A binder to the fungal coenzyme Q-binding protein COQ10 START domain-containing protein faces a mixed chemical problem. The site is largely helical and rich in aromatic and aliphatic side chains, but it also carries threonines and positively charged residues, whose polar groups are costly to bury without partners.

Target sequence: MDGNAWPPKDGISTPTVSAAERVLAITASTQINAPASFVFDILLDTSTYPEWCTFVPKVTINSQPSSATQDRNTGTTDTNNHAILRRGTKFTFHAVMGHPGSKPTPTHLLINDISTPSAPSTYIPQESLQAGKFPGYTTDLSGVYRVAWKGDKVDFFAKGLNTERFHEIIVTGEEQCEVRTWEVMGGVLAHTVKWMYGKTLGRKFEEWCTDLKRFSEKRWTERRQ

Starting minibinder, 80 residues: SKLEKVAVANNKELLKLVKAGDKKKGMKIARKIAKNNGITDIDEEILEAMLEMAKIYLEEFGDISEELVKDYEELQASDD

All structures and binding changes here come from computation, and none has been measured. Mutations are always in the binder, and each design is compared with the baseline, the best design so far.

## Design 1

Problem: If we swap in D43E and A54F, does the binder hold the target any differently?

Solution: Yes, it is predicted to hold on better. In binder helix 3, Ala54 only grazes the target's Met196, whereas Phe54 rests against Thr192, Trp195 and Met196. Binder loop residue 43 keeps its salt bridge to target Lys159. The ring plausibly fills spare hydrophobic space, although the binder's Lys12 and Leu15 lose their packing and neither mutation is tested alone. Both enter the baseline.

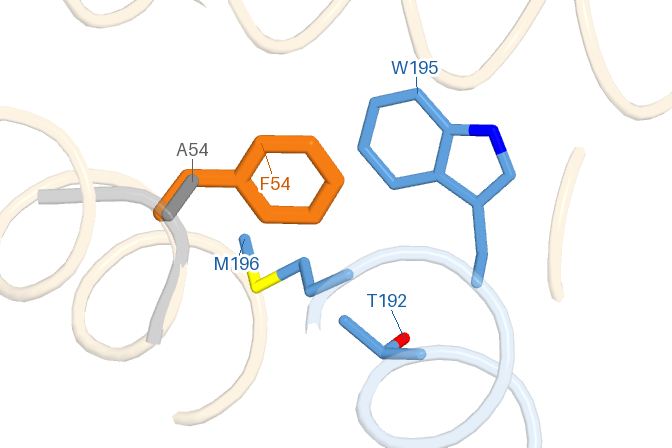
A54F beside target Thr192, Trp195 and Met196, with the old side chain gray, the new one orange and target residues blue. Throughout, dashed lines are the polar contacts of just the one model drawn; some don't hold up in repeat predictions, and the text doesn't count them.

## Design 2

Problem: How do A49S and E60I alter the interaction?

Solution: The predicted interaction is greatly diminished. In helix 3, Ile60 still touches target Met97 but cannot make glutamate's hydrogen bond to Thr105. Residue 49 trades target Phe157 for Phe156 and Leu189. The missing hydrogen bond is a likely cost, though serine may contribute.

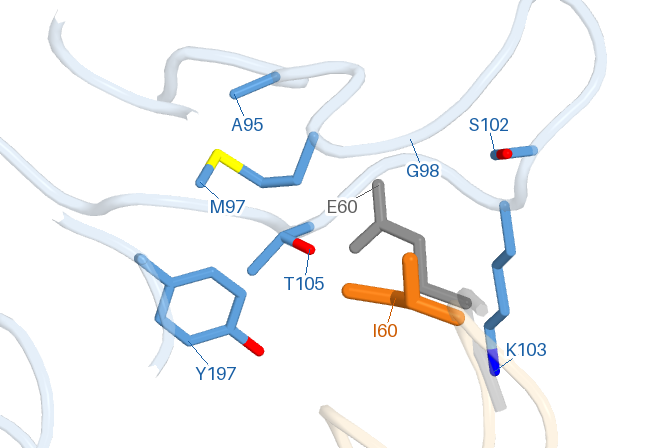
E60I among target residues including Met97, Thr105 and Tyr197.

## Design 3

Problem: Do N11V and N37S improve binding?

Solution: No, they make predicted binding worse. Val11 in helix 1 stays against target Trp195, but Ser37 in helix 2 gives up asparagine's packing and hydrogen bond with target His191, perhaps because it is too short. Polar links to target Thr105 and Arg203 also disappear.

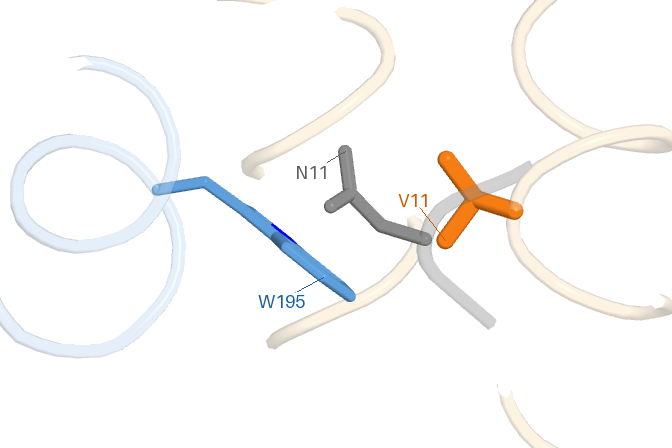
N11V next to target Trp195.

## Design 4

Problem: What is the binding consequence of E43D with I56N?

Solution: Much reduced binding is predicted. Asp43 retains the salt bridge to target Lys159. In helix 3, Ile56 lies against target Phe157, while Asn56 only skims it, suggesting that a small amide is a poor partner for this ring. The binder also loses contacts with target His191 and Val188.

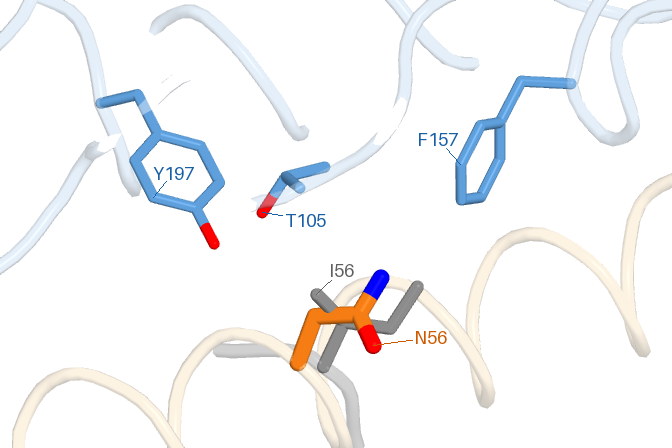
I56N near target Thr105, Phe157 and Tyr197.

## Design 5

Problem: With V8S and A49D swapped in, does the binder's hold change?

Solution: Yes, the modelled hold improves. Residue 8 in helix 1 only brushes target Trp195 before and after. Residue 49 moves from target Phe157 to Phe156, which the binder's Met53 and Ile56 now also touch. This repacking does not clearly explain the gain, since Asp49 finds no salt bridge. Both mutations join the baseline.

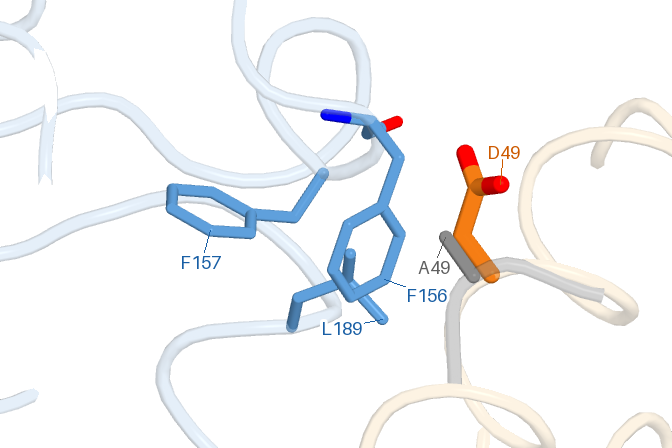
A49D with target Phe156, Phe157 and Leu189.

## Design 6

Problem: What do S8P and L75M do to the interaction?

Solution: They sharply diminish it in the prediction. Pro8 remains at the fringe of target Trp195, and Met75 in helix 4 loses leucine's faint contact with target Lys199. These small changes explain little, but proline lacks a backbone amide hydrogen and may disturb helix 1.

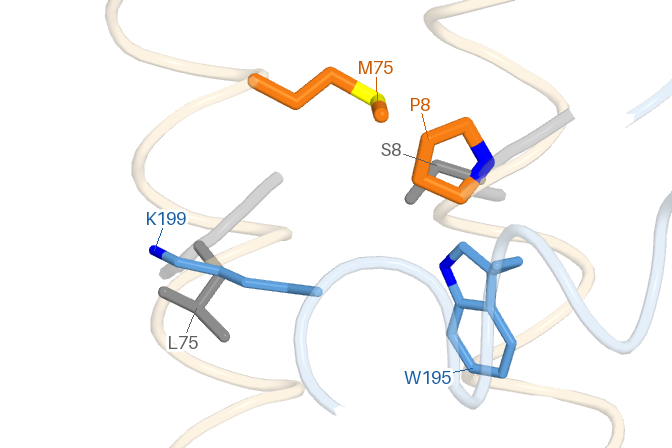
S8P and L75M with target Trp195 and Lys199.

## Design 7

Problem: Does pairing N11Y with F61N improve binding?

Solution: No, computed binding is worse. Tyr11 keeps asparagine's contact with target Trp195, leans on Thr192 and hydrogen-bonds to the backbone of His191 and Thr192. Binder residue 61, in helix 3, has no stable target contact in either form. That helix loses packing against target Phe156, but the contacts leave the cause of the decline unclear.

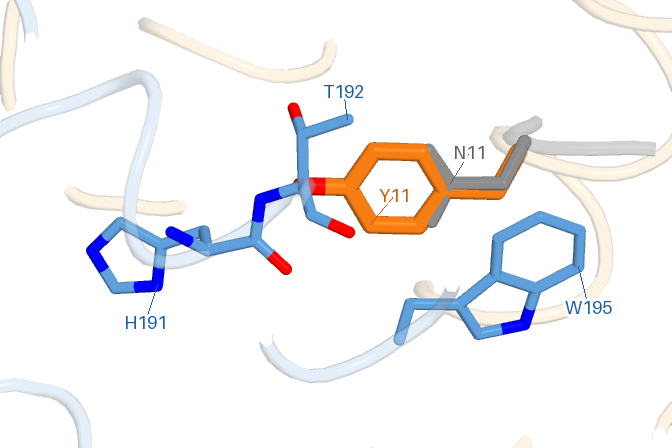
N11Y beside target His191, Thr192 and Trp195.

## Design 8

Problem: What follows for binding from I56Q and L75I?

Solution: Greatly reduced predicted binding. Ile56 sits against target Phe156, whereas Gln56 merely grazes Thr105 and Phe157. Residue 75 loses its light touch on target Lys199, and the binder shifts position. As in Design 4, an amide seems a poor substitute for isoleucine, though neither design isolates it.

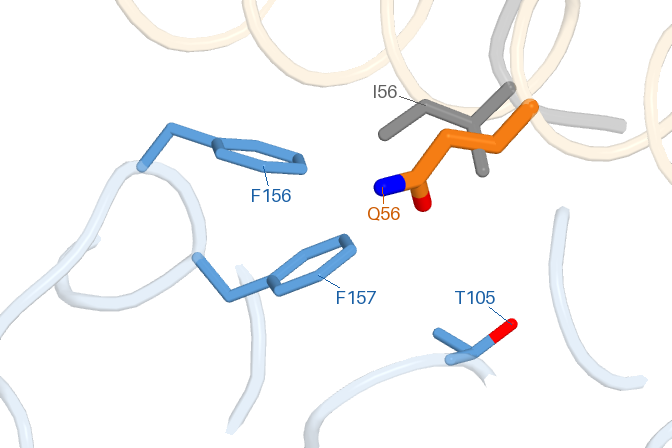
I56Q near target Thr105, Phe156 and Phe157.

## Design 9

Problem: If we introduce N11Q and D80N, does the binder hold on differently?

Solution: Yes, it is predicted to lose much of its hold. Gln11 keeps touching target Trp195 and adds packing and a hydrogen bond to Thr192. The binder's terminal residue 80 loses its charge and its marginal contact with target Lys199. The binder also settles differently, so the new bond may come at the expense of overall fit.

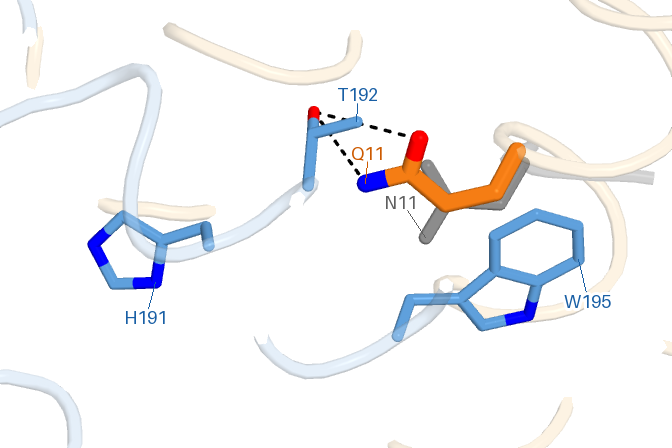
N11Q with target His191, Thr192 and Trp195.

## Design 10

Problem: How does the interaction respond to A34K and E43D?

Solution: The computed interaction is much weaker, and the binder cannot be placed reliably. In the baseline, Ala34 of helix 2 just reaches target Val188, and Glu43 just reaches target Lys159. A long, charged lysine may suit that nonpolar valine poorly, but there are no dependable new contacts to check.

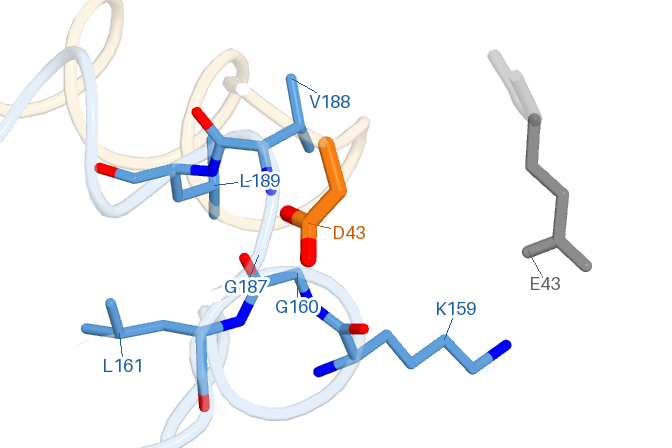
E43D overlaid on the baseline's pose, near target Lys159, Gly160, Val188 and Leu189.

## Design 11

Problem: Is binding improved by I46V and S78G?

Solution: No, it is predicted to be far worse, with no trustworthy bound arrangement. Ile46 in helix 3 nestles against target Lys159, Gly160 and Leu189, while Ser78 in the binder's tail hardly meets target Lys199. Trimming isoleucine may leave a gap, although glycine's flexibility could also matter.

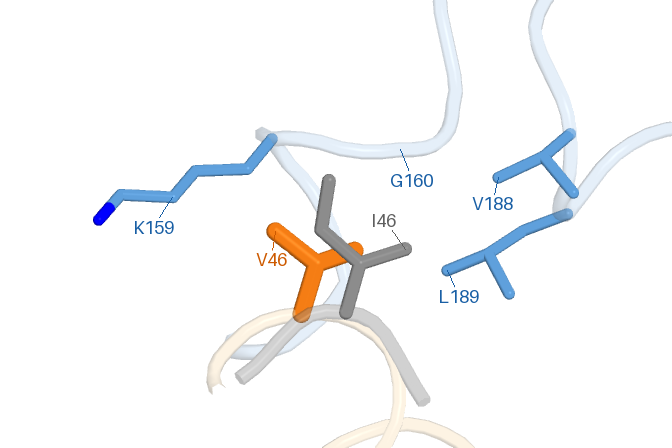
I46V overlaid on the baseline's pose, with target Lys159, Gly160, Val188 and Leu189.

## Design 12

Problem: What do D49E and E52I mean for binding?

Solution: Sharply reduced binding is expected, and the binder's placement becomes uncertain. Asp49 and Glu52 both lie against target Phe156 in the baseline. Lengthening one and branching the other might spoil that fit, even though isoleucine is more hydrophobic.

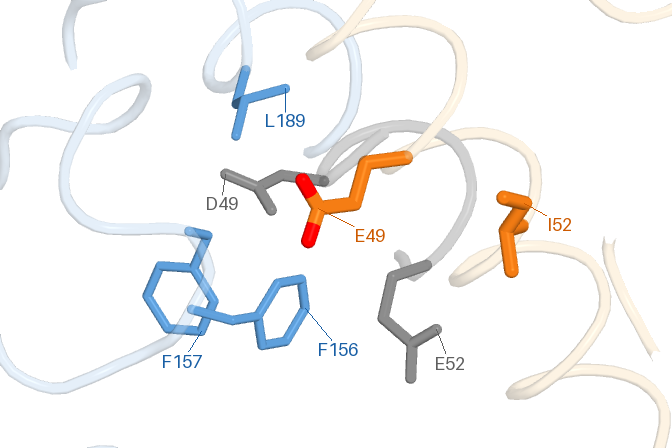
D49E and E52I overlaid on the baseline's pose, beside target Phe156, Phe157 and Leu189.

## Design 13

Problem: Does swapping in K12M and F61N change the binder's hold?

Solution: Yes, the predicted hold is better. In helix 1, Lys12 scarcely reaches target Trp195, but Met12 packs against it, as does the binder's Leu15. Helix 3 contacts swing from target Phe156 toward Phe157, while residue 61 still has no steady partner. Methionine plausibly suits the indole ring. F61N also appears in the weaker Design 7, which points toward K12M without isolating it. Both enter the baseline.

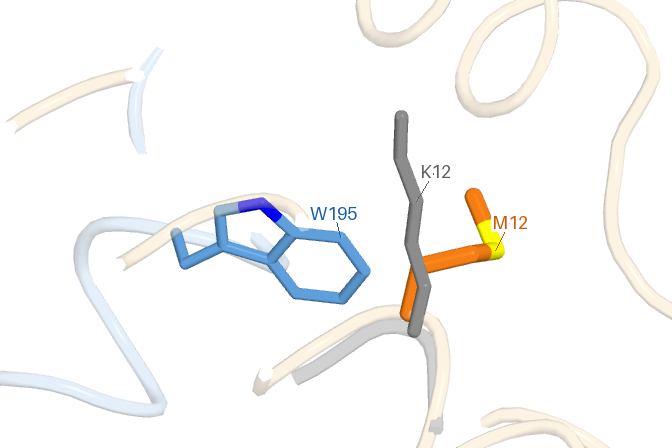
K12M next to target Trp195.

## Design 14

Problem: How do N37R and M53K affect the interaction?

Solution: The modelled interaction is severely diminished, and no reliable complex emerges. Met53 in helix 3 sits among target Phe157, Leu189, Thr192 and Val193, where lysine would probably bury an unpaired charge. Arg37 may also crowd target His191, which Asn37 touches.

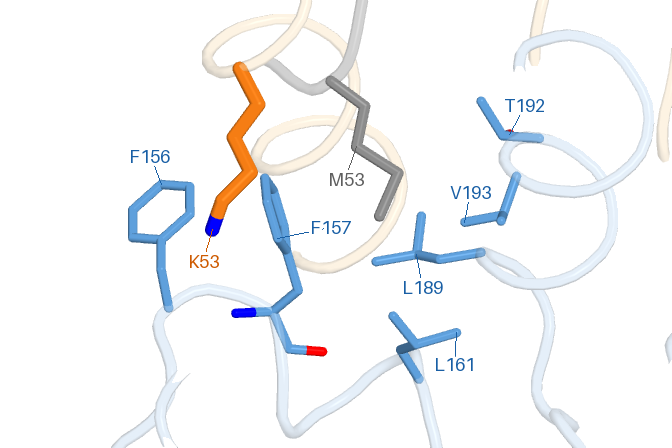
M53K overlaid on the baseline's pose, among target Phe157, Leu189, Thr192 and Val193.

## Design 15

Problem: Do A34W and E60L strengthen binding?

Solution: No, predicted binding is far worse. Where Ala34 only brushes target Val188, Trp34 covers Gly160, Val188 and Leu189. However, Leu60 forfeits glutamate's hydrogen bonds to target Thr105 and Tyr197, and the binder shifts. Tryptophan's bulk may displace it, and the lost polar bonding echoes Design 2.

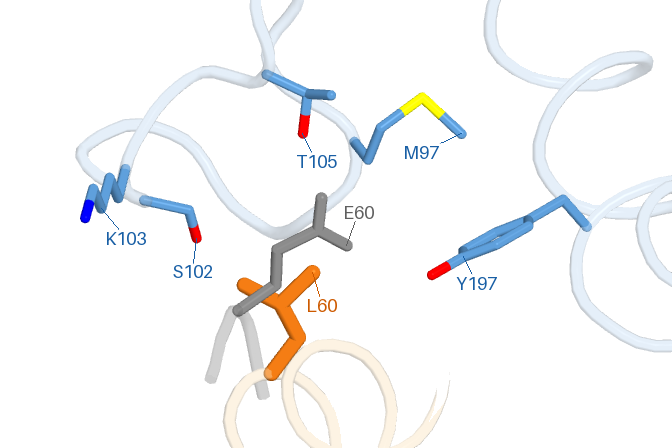
E60L among target residues including Ser102, Thr105 and Tyr197.

## The resulting binder

Design 13 is the best overall, carrying V8S, K12M, D43E, A49D, A54F and F61N. It is predicted to bind far better than the start, with a confidently modelled interface.

Final sequence: SKLEKVASANNMELLKLVKAGDKKKGMKIARKIAKNNGITDIEEEILEDMLEMFKIYLEENGDISEELVKDYEELQASDD

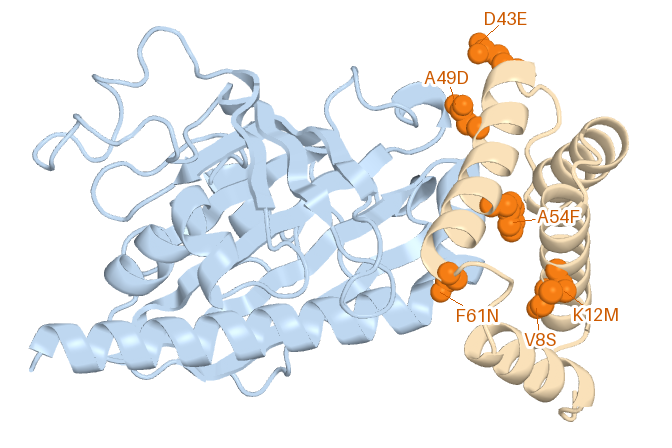
The final complex, with the target pale blue, the binder pale orange and side chains that differ from the start as orange spheres.

## What the target wants

Because the mutations come in pairs, preferences at single positions are inferences. The predictions favor a hydrophobic face on binder helix 3: Ile46, Met50, Met53, Phe54, Ile56 and Tyr57 cover target Phe157 and the stretch from Leu189 to Tyr197. On helix 1, they favor nonpolar Met12 and Leu15 with small polar Ser8 and Asn11 around target Trp195.

Around this core, they favor polar partners: binder Glu60 for target Thr105 and Tyr197, binder Asn37 for target His191, and acidic residues at 43, 45, 67 and 71 for target Lys159, Arg203 and Lys199.

The predictions argue against lysine at 53, amides at 56, nonpolar residues at 60, a shorter side chain at 46, bulk at 34 and proline in helix 1. Larger side chains at 11 add hydrogen bonds yet appear only in weaker designs, so new contacts are best judged alongside the fit of the whole interface.